# Substitutions in a minibinder against the co-chaperone DjlA

The target is the co-chaperone DjlA N-terminal domain-containing protein from Saprospiraceae.

Target sequence: MDQDLGLLSKDELTQLEDAFAYITILIAGADGKIDEKEITWAEKIAHIRTFAGDERLKAFHEAVDQNLHSRIETLISELPKDVSSRSKMISEKLAQLNPVLSSLDSYIGAYLYKGFLTFAERVAKSSGGFLSFFTISPEERKWIGLPMLNAIFYDEGEEE

Starting binder: SGIFDTVEAALLKAMRARENGGTLAGYRALLAFMQRYEREVPLTPSQRRRMRAMMARVRERIAQ

Computed backbone of the complex, before any changes:
């Protein structure tokens, strides 16, 4: 189904899928308390990508959507409650993706990297009520760029 | 890539507006935009399937 991910081990594929759960917790919990609204919107974004995402990765997006809620719950129960320790551990887990992403076809690696960035940004933008729709908190601003991930770009002429 | 990222962002904006008590205007505007884009921009078969899948989901949200 997803030929482009077919050479990854089961563990590597799980790491890629779990990235969305880790990013959700990193962003939603960036100021200490985990924001349930941001978790809900993370799940909505994952669902949208099952039909708006690249068709070459349809099975990947479906797997993320199917498991995201339960993976977030499980990982919250396993991660440290202290925000500093929690964010550090998540950053280390996400950094383990770098060799996985660099091993993929360059278009697919770039697609996934950009997908992680837009996911983090859109989760962050869903925090708070009406008055805060346009403001990302200082704590979230630290993490939305996903500094632990090596940037991957793909350029085919006119398209960005 | 670029157009589908734009459509995702617009869909999320329409969903947020509805959750905050807004009308279906965002969904209708997005649907009209996608229909126009499909008519005016050559899409690969894969891109057309993605666009049509997105339009179907927006129609479902309008029809609720």
């Amino acid at each position: 189904m997803d030929q482009d991910l077919g050479l990854l081990s089961k563990d590597e594929l799980t790491q890629l899928e779990d990235a969305f759960a880790y990013i959700t917790i990193l962003i939603a919990g960036a100021d200490g308390k985990i924001d349930e609204k941001e978790i809900t919107w993370a799940e909505k974004i994952a669902h949208i990508r099952t039909f708006a995402g690249d068709e070459r990765l349809k099975a990947f997006h479906e797997a993320v959507d199917q498991n995201l809620h339960s993976r977030i719950e499980t990982l919250i129960s396993e991660l440290p409650k202290d925000v500093s320790s929690r964010s550090k551990m998540i950053s280390e887990k996400l950094a383990q993706l770098n060799p996985v992403l660099s091993s993929l076809d360059s278009y697919i690696g770039a697609y996934l990297y950009k997908g992680f960035l837009t996911f983090a940004e859109r989760v962050a933008k869903s925090s708070g009520g009406f008055l805060s729709f346009f403001t990302i908190s200082p704590e979230e601003r630290k993490w939305i760029g996903l500094p632990m991930l090596n940037a991957i770009f793909y350029d085919e002429g006119e398209e960005e | 890539s670029g157009i589908f990222d734009t459509v995702e962002a617009a869909l999320l904006k329409a969903m947020r507006a509805r959750e905050n008590g807004g009308t279906l205007a965002g969904y209708r505007a997005l649907l009209a935009f996608m229909q126009r884009y499909e008519r005016e921009v050559p899409l690969t078969p894969s891109q057309r399937r993605r666009m049509r899948a997105m339009m179907a989901r927006v129609r479902e949200r309008i029809a609720q």

All structures and outcomes here are computed predictions, and none has been tested experimentally.

## 1. Glutamate 8 to leucine

Binder Glu8, in helix 1, forms salt bridges with target Arg49 and Arg122. Can leucine take its place?

Result: Predicted binding is reduced, and the model finds no reliable pose. Leucine probably leaves those arginines without a countercharge.

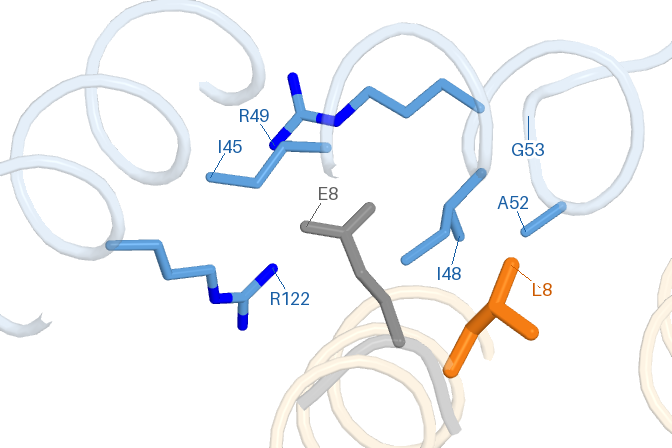
Glutamate 8 to leucine, overlaid on the earlier pose near target Arg49 and Arg122, with the old side chain gray, the new orange and target residues blue. Each close-up shows one of several predicted models, with close polar atoms joined by dashes; the text goes by what most predictions agree on, which may be fewer bonds.

## 2. Phenylalanine 4 to isoleucine

Binder Phe4 only grazes target Ala52. What does isoleucine do here?

Result: The mutant ranks worse and cannot be placed confidently. So faint an original contact does not explain this.

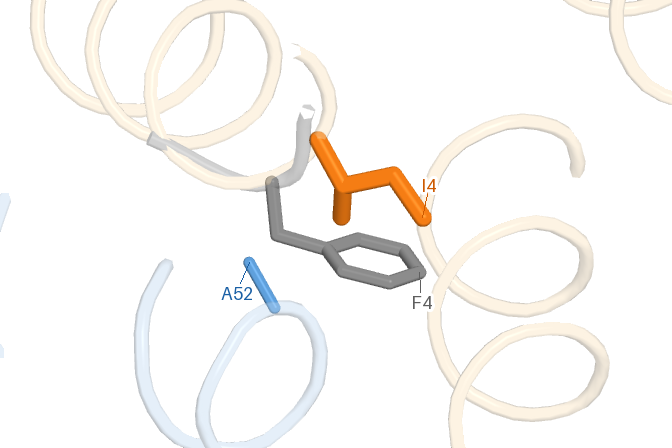
Phenylalanine 4 to isoleucine, overlaid on the earlier pose near target Ala52.

## 3. Aspartate 5 to tyrosine

Binder Asp5 makes a salt bridge with target Arg122. Would an aromatic ring serve?

Result: By the model, this mutant is less likely to bind, and its pose is uncertain. Losing the negative charge beside Arg122 is a plausible cause.

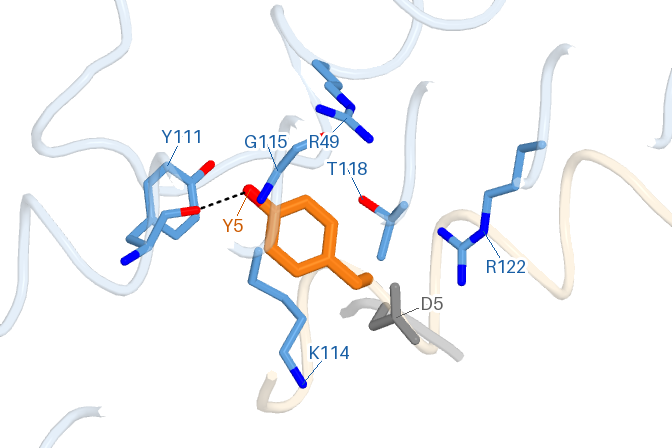
Aspartate 5 to tyrosine near target Arg49, Thr118 and Arg122.

## 4. Arginine 50 to leucine, methionine 54 to arginine

In binder helix 3, Arg50 hydrogen-bonds to the backbone of target Ala52 and Gly53 and touches Asp54, while Met54 rests against target Phe51 and Ala52. What if both change?

Result: The pair ranks worse, with no dependable pose. Leucine cannot make those hydrogen bonds, and arginine brings charge to a nonpolar patch, so either could be responsible.

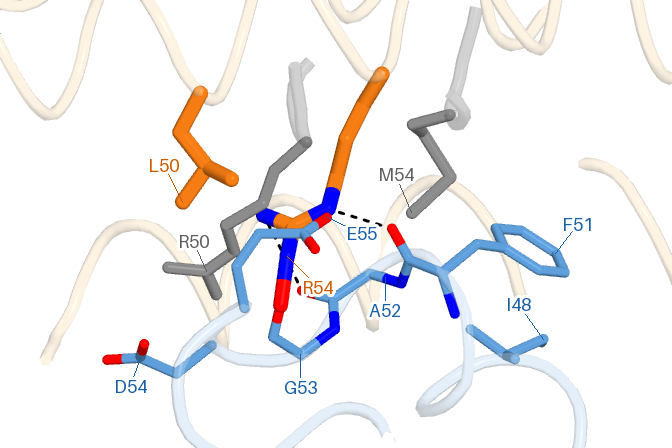
Arginine 50 to leucine and methionine 54 to arginine near target Phe51, Ala52 and Gly53.

## 5. Glutamate 8 to aspartate

Binder Glu8 pairs with target Arg49 and Arg122. How does a shorter acid fare?

Result: Predicted binding drops, and no clear pose emerges. Taken with the leucine mutant, this suggests the position needs both charge and reach.

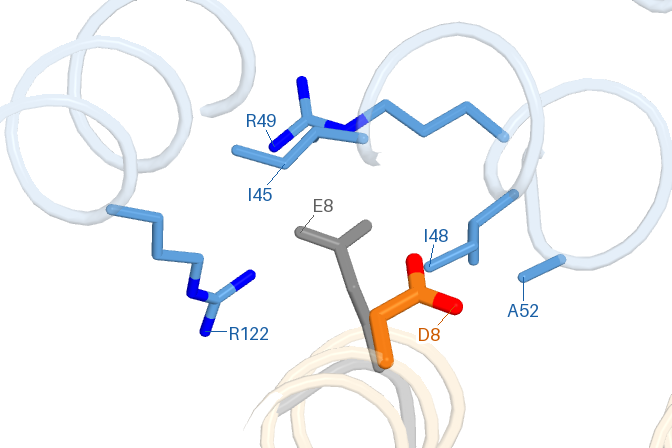
Glutamate 8 to aspartate, overlaid on the earlier pose near target Arg49 and Arg122.

## 6. Arginine 50 to proline

Binder Arg50 hydrogen-bonds to the target backbone at Ala52 and Gly53. What happens with proline?

Result: The mutant ranks worse and lacks a trustworthy pose. Proline cannot donate those hydrogen bonds and may also distort helix 3.

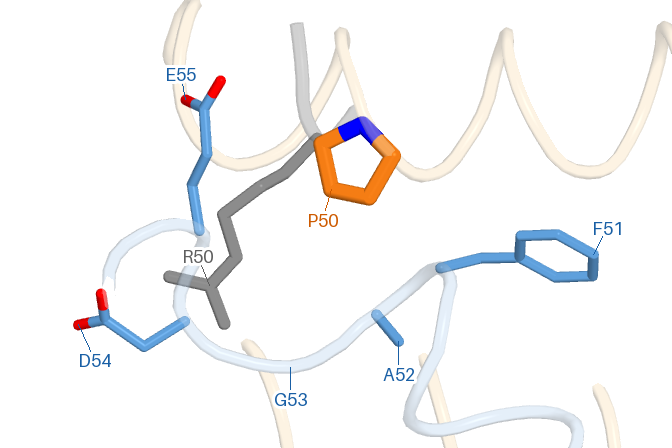
Arginine 50 to proline near target Ala52, Gly53 and Asp54.

## 7. Glutamine 35 to glutamate

Binder Gln35, in helix 2, has no lasting contact with the target. Does a charge there matter?

Result: Predicted binding is improved, and the substitution is kept. Glu35 makes no steady contact either, while binder Arg50 loses touch with target Asp54 and binder Arg57 loses its hydrogen bond to target His47. The contacts do not explain the gain.

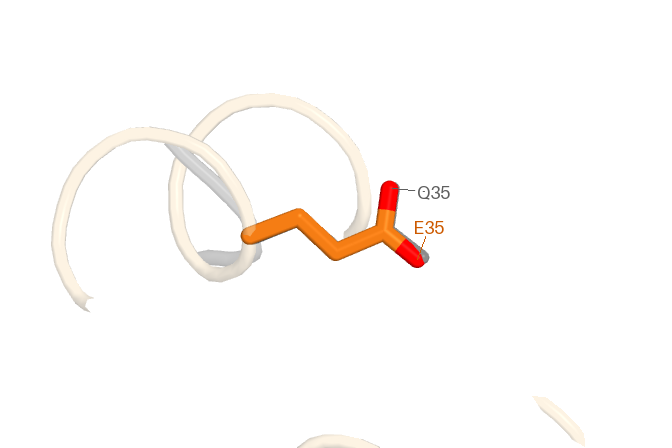
Glutamine 35 to glutamate, with no target residue close enough to draw.

## 8. Leucine 12 to phenylalanine, glutamate 19 to methionine

Binder Leu12 nestles among target Trp41, Ile45, Ile48 and Arg122. Binder Glu19 lies against Trp41, hydrogen-bonds to it and forms a salt bridge with target Lys44. How do the two replacements fare?

Result: The mutant ranks far worse than the best design so far, with no reliable pose. Phenylalanine may crowd a snug site, and methionine gives up the polar bonds; their effects cannot be separated.

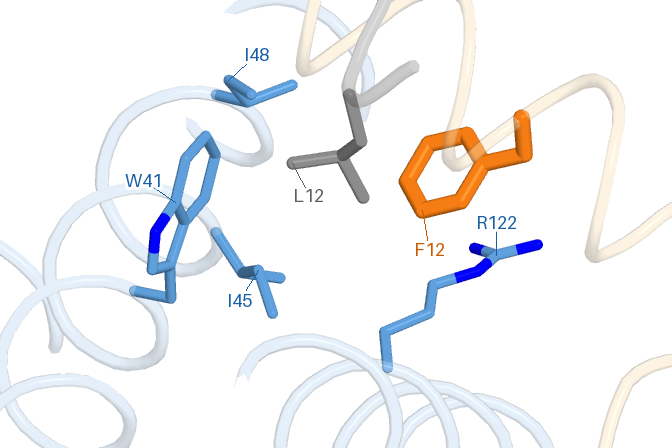
Leucine 12 to phenylalanine, overlaid on the earlier pose near target Trp41, Ile45 and Ile48.

## 9. Phenylalanine 4 to methionine

Binder Phe4 brushes target Ala52. What does a flexible side chain change?

Result: Predicted binding is reduced. Met4 settles against Ala52, and binder Arg50 gains contact with target Asp54 and Glu55. However, Arg50 loses its hydrogen bond to target Gly53 and binder Met54 leaves Ala52, losses that may outweigh the gains.

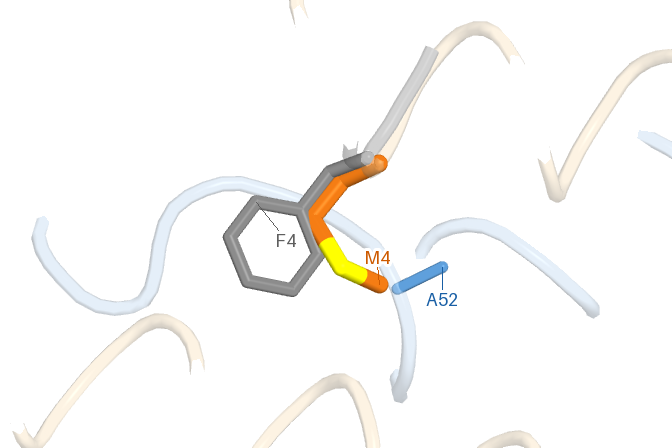
Phenylalanine 4 to methionine near target Ala52.

## 10. Phenylalanine 4 to methionine, alanine 9 to glycine

Binder Phe4 and Ala9 lightly touch target Ala52 and Arg122, respectively. What if both are replaced?

Result: This mutant is more likely to bind, by the model, and both substitutions carry forward. Met4 meets Ala52 with the same losses as before, and Gly9 still only grazes Arg122. Binder Asp5 gains a backbone hydrogen bond with Arg122, binder Arg50 reaches target Glu55, and binder Ala53 meets target Phe51. Since Met4 alone ranks worse, glycine makes the difference in this pairing, perhaps by letting helix 1 settle closer.

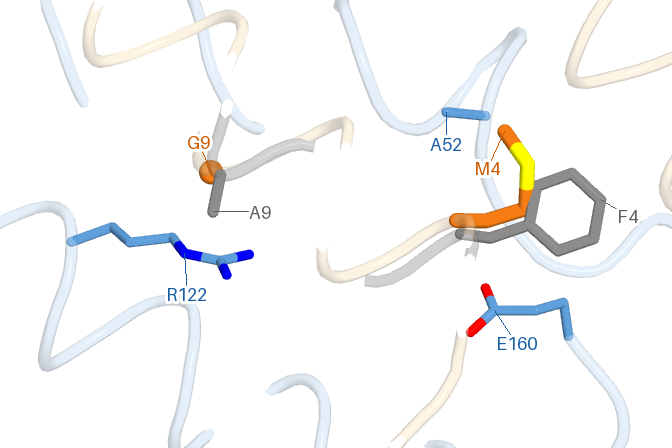
Phenylalanine 4 to methionine and alanine 9 to glycine near target Ala52 and Arg122.

## 11. Arginine 50 to glutamine

Binder Arg50 now hydrogen-bonds to the backbone of target Ala52 and touches Gly53, Glu55 and Glu160. Can a neutral polar residue stand in?

Result: Predicted binding falls sharply, leaving the pose uncertain. This acidic neighborhood probably favors arginine's charge and length.

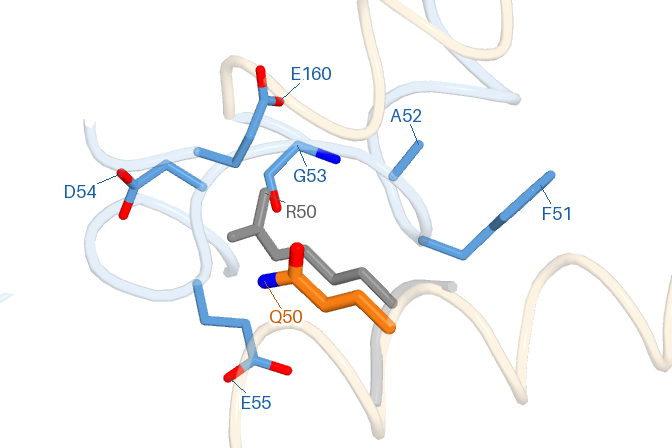
Arginine 50 to glutamine, overlaid on the earlier pose near target Ala52, Glu55 and Glu160.

## 12. Alanine 53 to leucine, methionine 54 to tryptophan

Binder Ala53 and Met54 both lie against target Phe51. What do larger side chains do?

Result: The mutant ranks far worse and cannot be placed with confidence. Crowding around Phe51 is a likely cause, though neither substitution is tested alone.

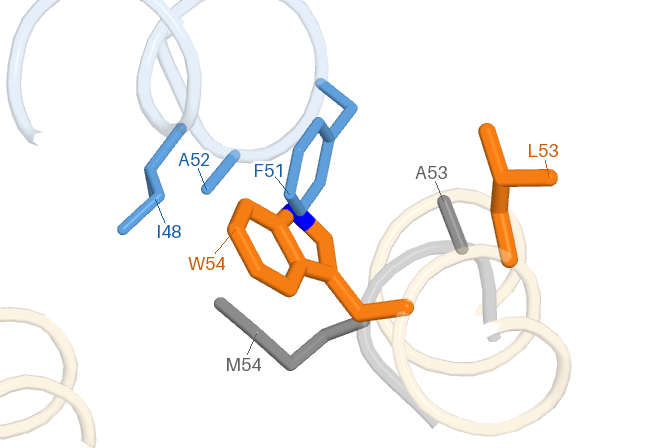
Alanine 53 to leucine and methionine 54 to tryptophan, overlaid on the earlier pose near target Phe51.

## 13. Arginine 57 to tyrosine

Binder Arg57 also leans on target Phe51. How does tyrosine compare?

Result: Predicted binding is greatly improved, making this the best design so far. Tyr57 keeps the Phe51 contact, although binder Leu12 slips off target Ile48. An uncharged aromatic ring probably suits the nonpolar Phe51 better.

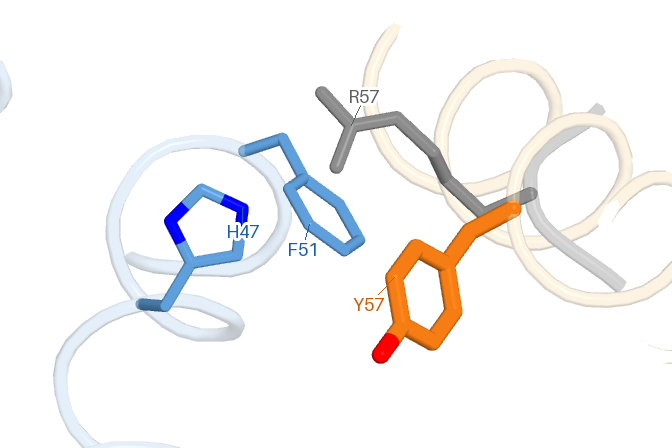
Arginine 57 to tyrosine near target His47 and Phe51.

## 14. Arginine 50 to asparagine

Binder Arg50 touches target Ala52 and Glu55, hydrogen-bonds to the Ala52 backbone and now forms a salt bridge with target Glu160. Would a short amide do?

Result: The mutant ranks worse. Asn50 touches target Phe51 and hydrogen-bonds to the Gly53 backbone, and binder Ser46 gains packing against Glu55. These apparently do not make up for arginine's charge and reach.

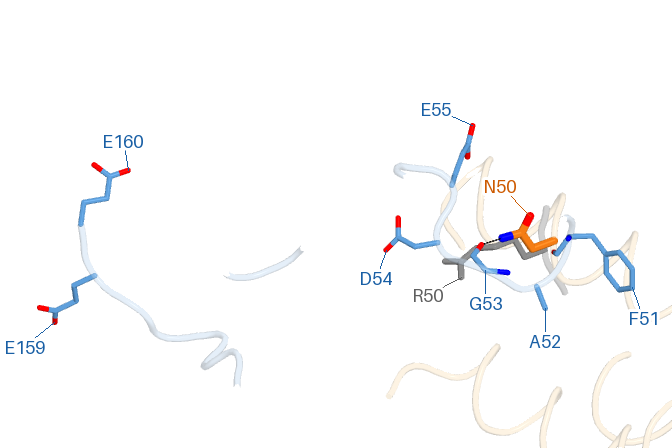
Arginine 50 to asparagine near target Phe51, Gly53 and Glu160.

## 15. Serine 1 to asparagine, arginine 49 to tyrosine

Binder Ser1 skims target Lys114, and binder Arg49 makes a salt bridge with target Glu55. What follows from changing both?

Result: By the model, binding becomes less likely. Neither new residue holds a steady contact, and binder Arg50 loses touch with Glu55. The missing salt bridge is a plausible cause, but neither substitution is isolated.

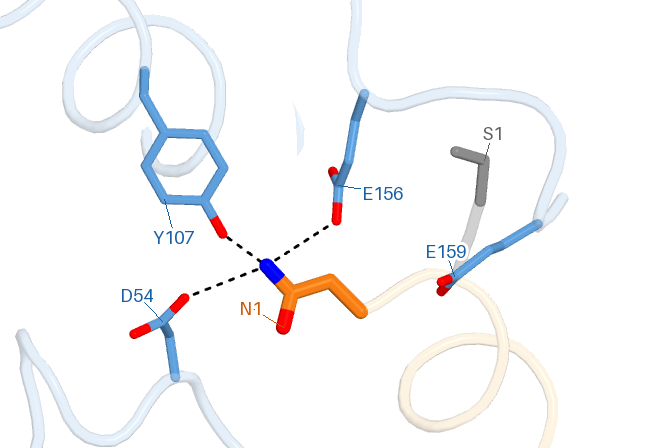
Serine 1 to asparagine near target Asp54, Tyr107 and Glu159, with the old binder overlaid on the new pose.

## 16. Arginine 16 to proline

Binder Arg16 lies against target Trp41. How does proline behave here?

Result: The mutant ranks far worse, with no dependable pose. Proline likely gives up that contact and kinks helix 1, which carries much of the interface.

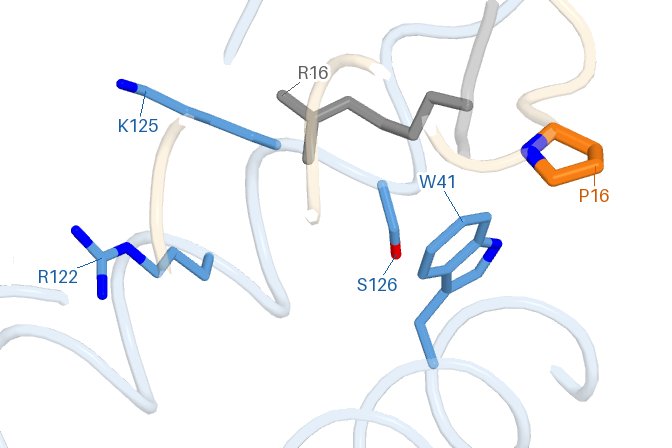
Arginine 16 to proline, overlaid on the earlier pose near target Trp41 and Ser126.

## 17. Valine 7 to leucine

Binder Val7, in helix 1, makes no steady target contact. Does leucine change anything?

Result: Predicted binding is improved, and the substitution stays. Leu7 has no lasting contact either, but binder Leu12 returns to target Ile48. Leucine favors helices more than valine does and may steady helix 1.

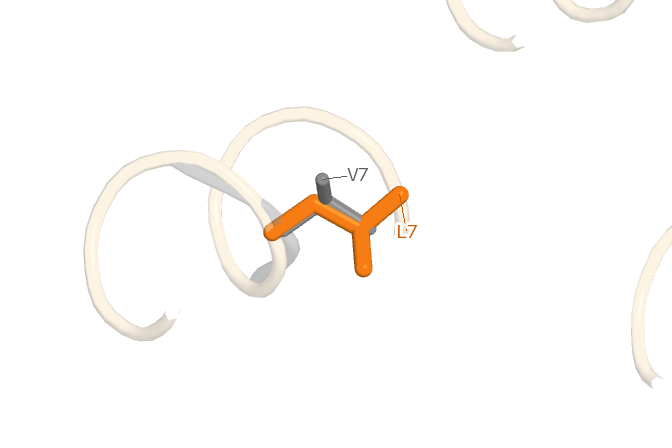
Valine 7 to leucine, with no target residue close enough to draw.

## What does this target want from a binder?

The best design overall carries Met4, Leu7, Gly9, Glu35 and Tyr57. It ranks far better than the starting binder, and its interface is predicted with confidence.

Final binder: SGIMDTLEGALLKAMRARENGGTLAGYRALLAFMERYEREVPLTPSQRRRMRAMMAYVRERIAQ

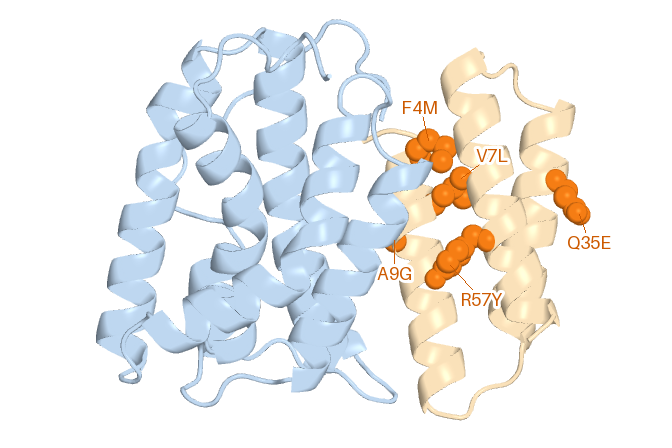
The final complex, with the target pale blue, the binder pale orange and side chains that differ from the start as orange spheres.

On binder helix 1, the predictions favor acids facing the target's basic residues: Asp5 at Arg122, and a full-length Glu8 at Arg49 and Arg122. Binder Leu11, Leu12 and Met15 cover the target's nonpolar patch of Trp41, Ile45 and Ile48, flanked by binder Arg16 on Trp41 and binder Glu19 paired with target Lys44. Met4 is favored only alongside Gly9.

On helix 3, they favor Ala53, Met54 and especially an aromatic Tyr57 around target Phe51. Binder Ser46 and Arg49 hold target Glu55, while the long, positive Arg50 bonds to the target's Ala52 backbone and Glu159.

They disfavor proline in either helix, removing salt bridges and every replacement tried for Arg50. Extra bulk at binder positions 12, 53 and 54 also looks risky, though it is tested only in paired substitutions. Positions without steady contacts, such as 7 and 35, can still improve predicted binding.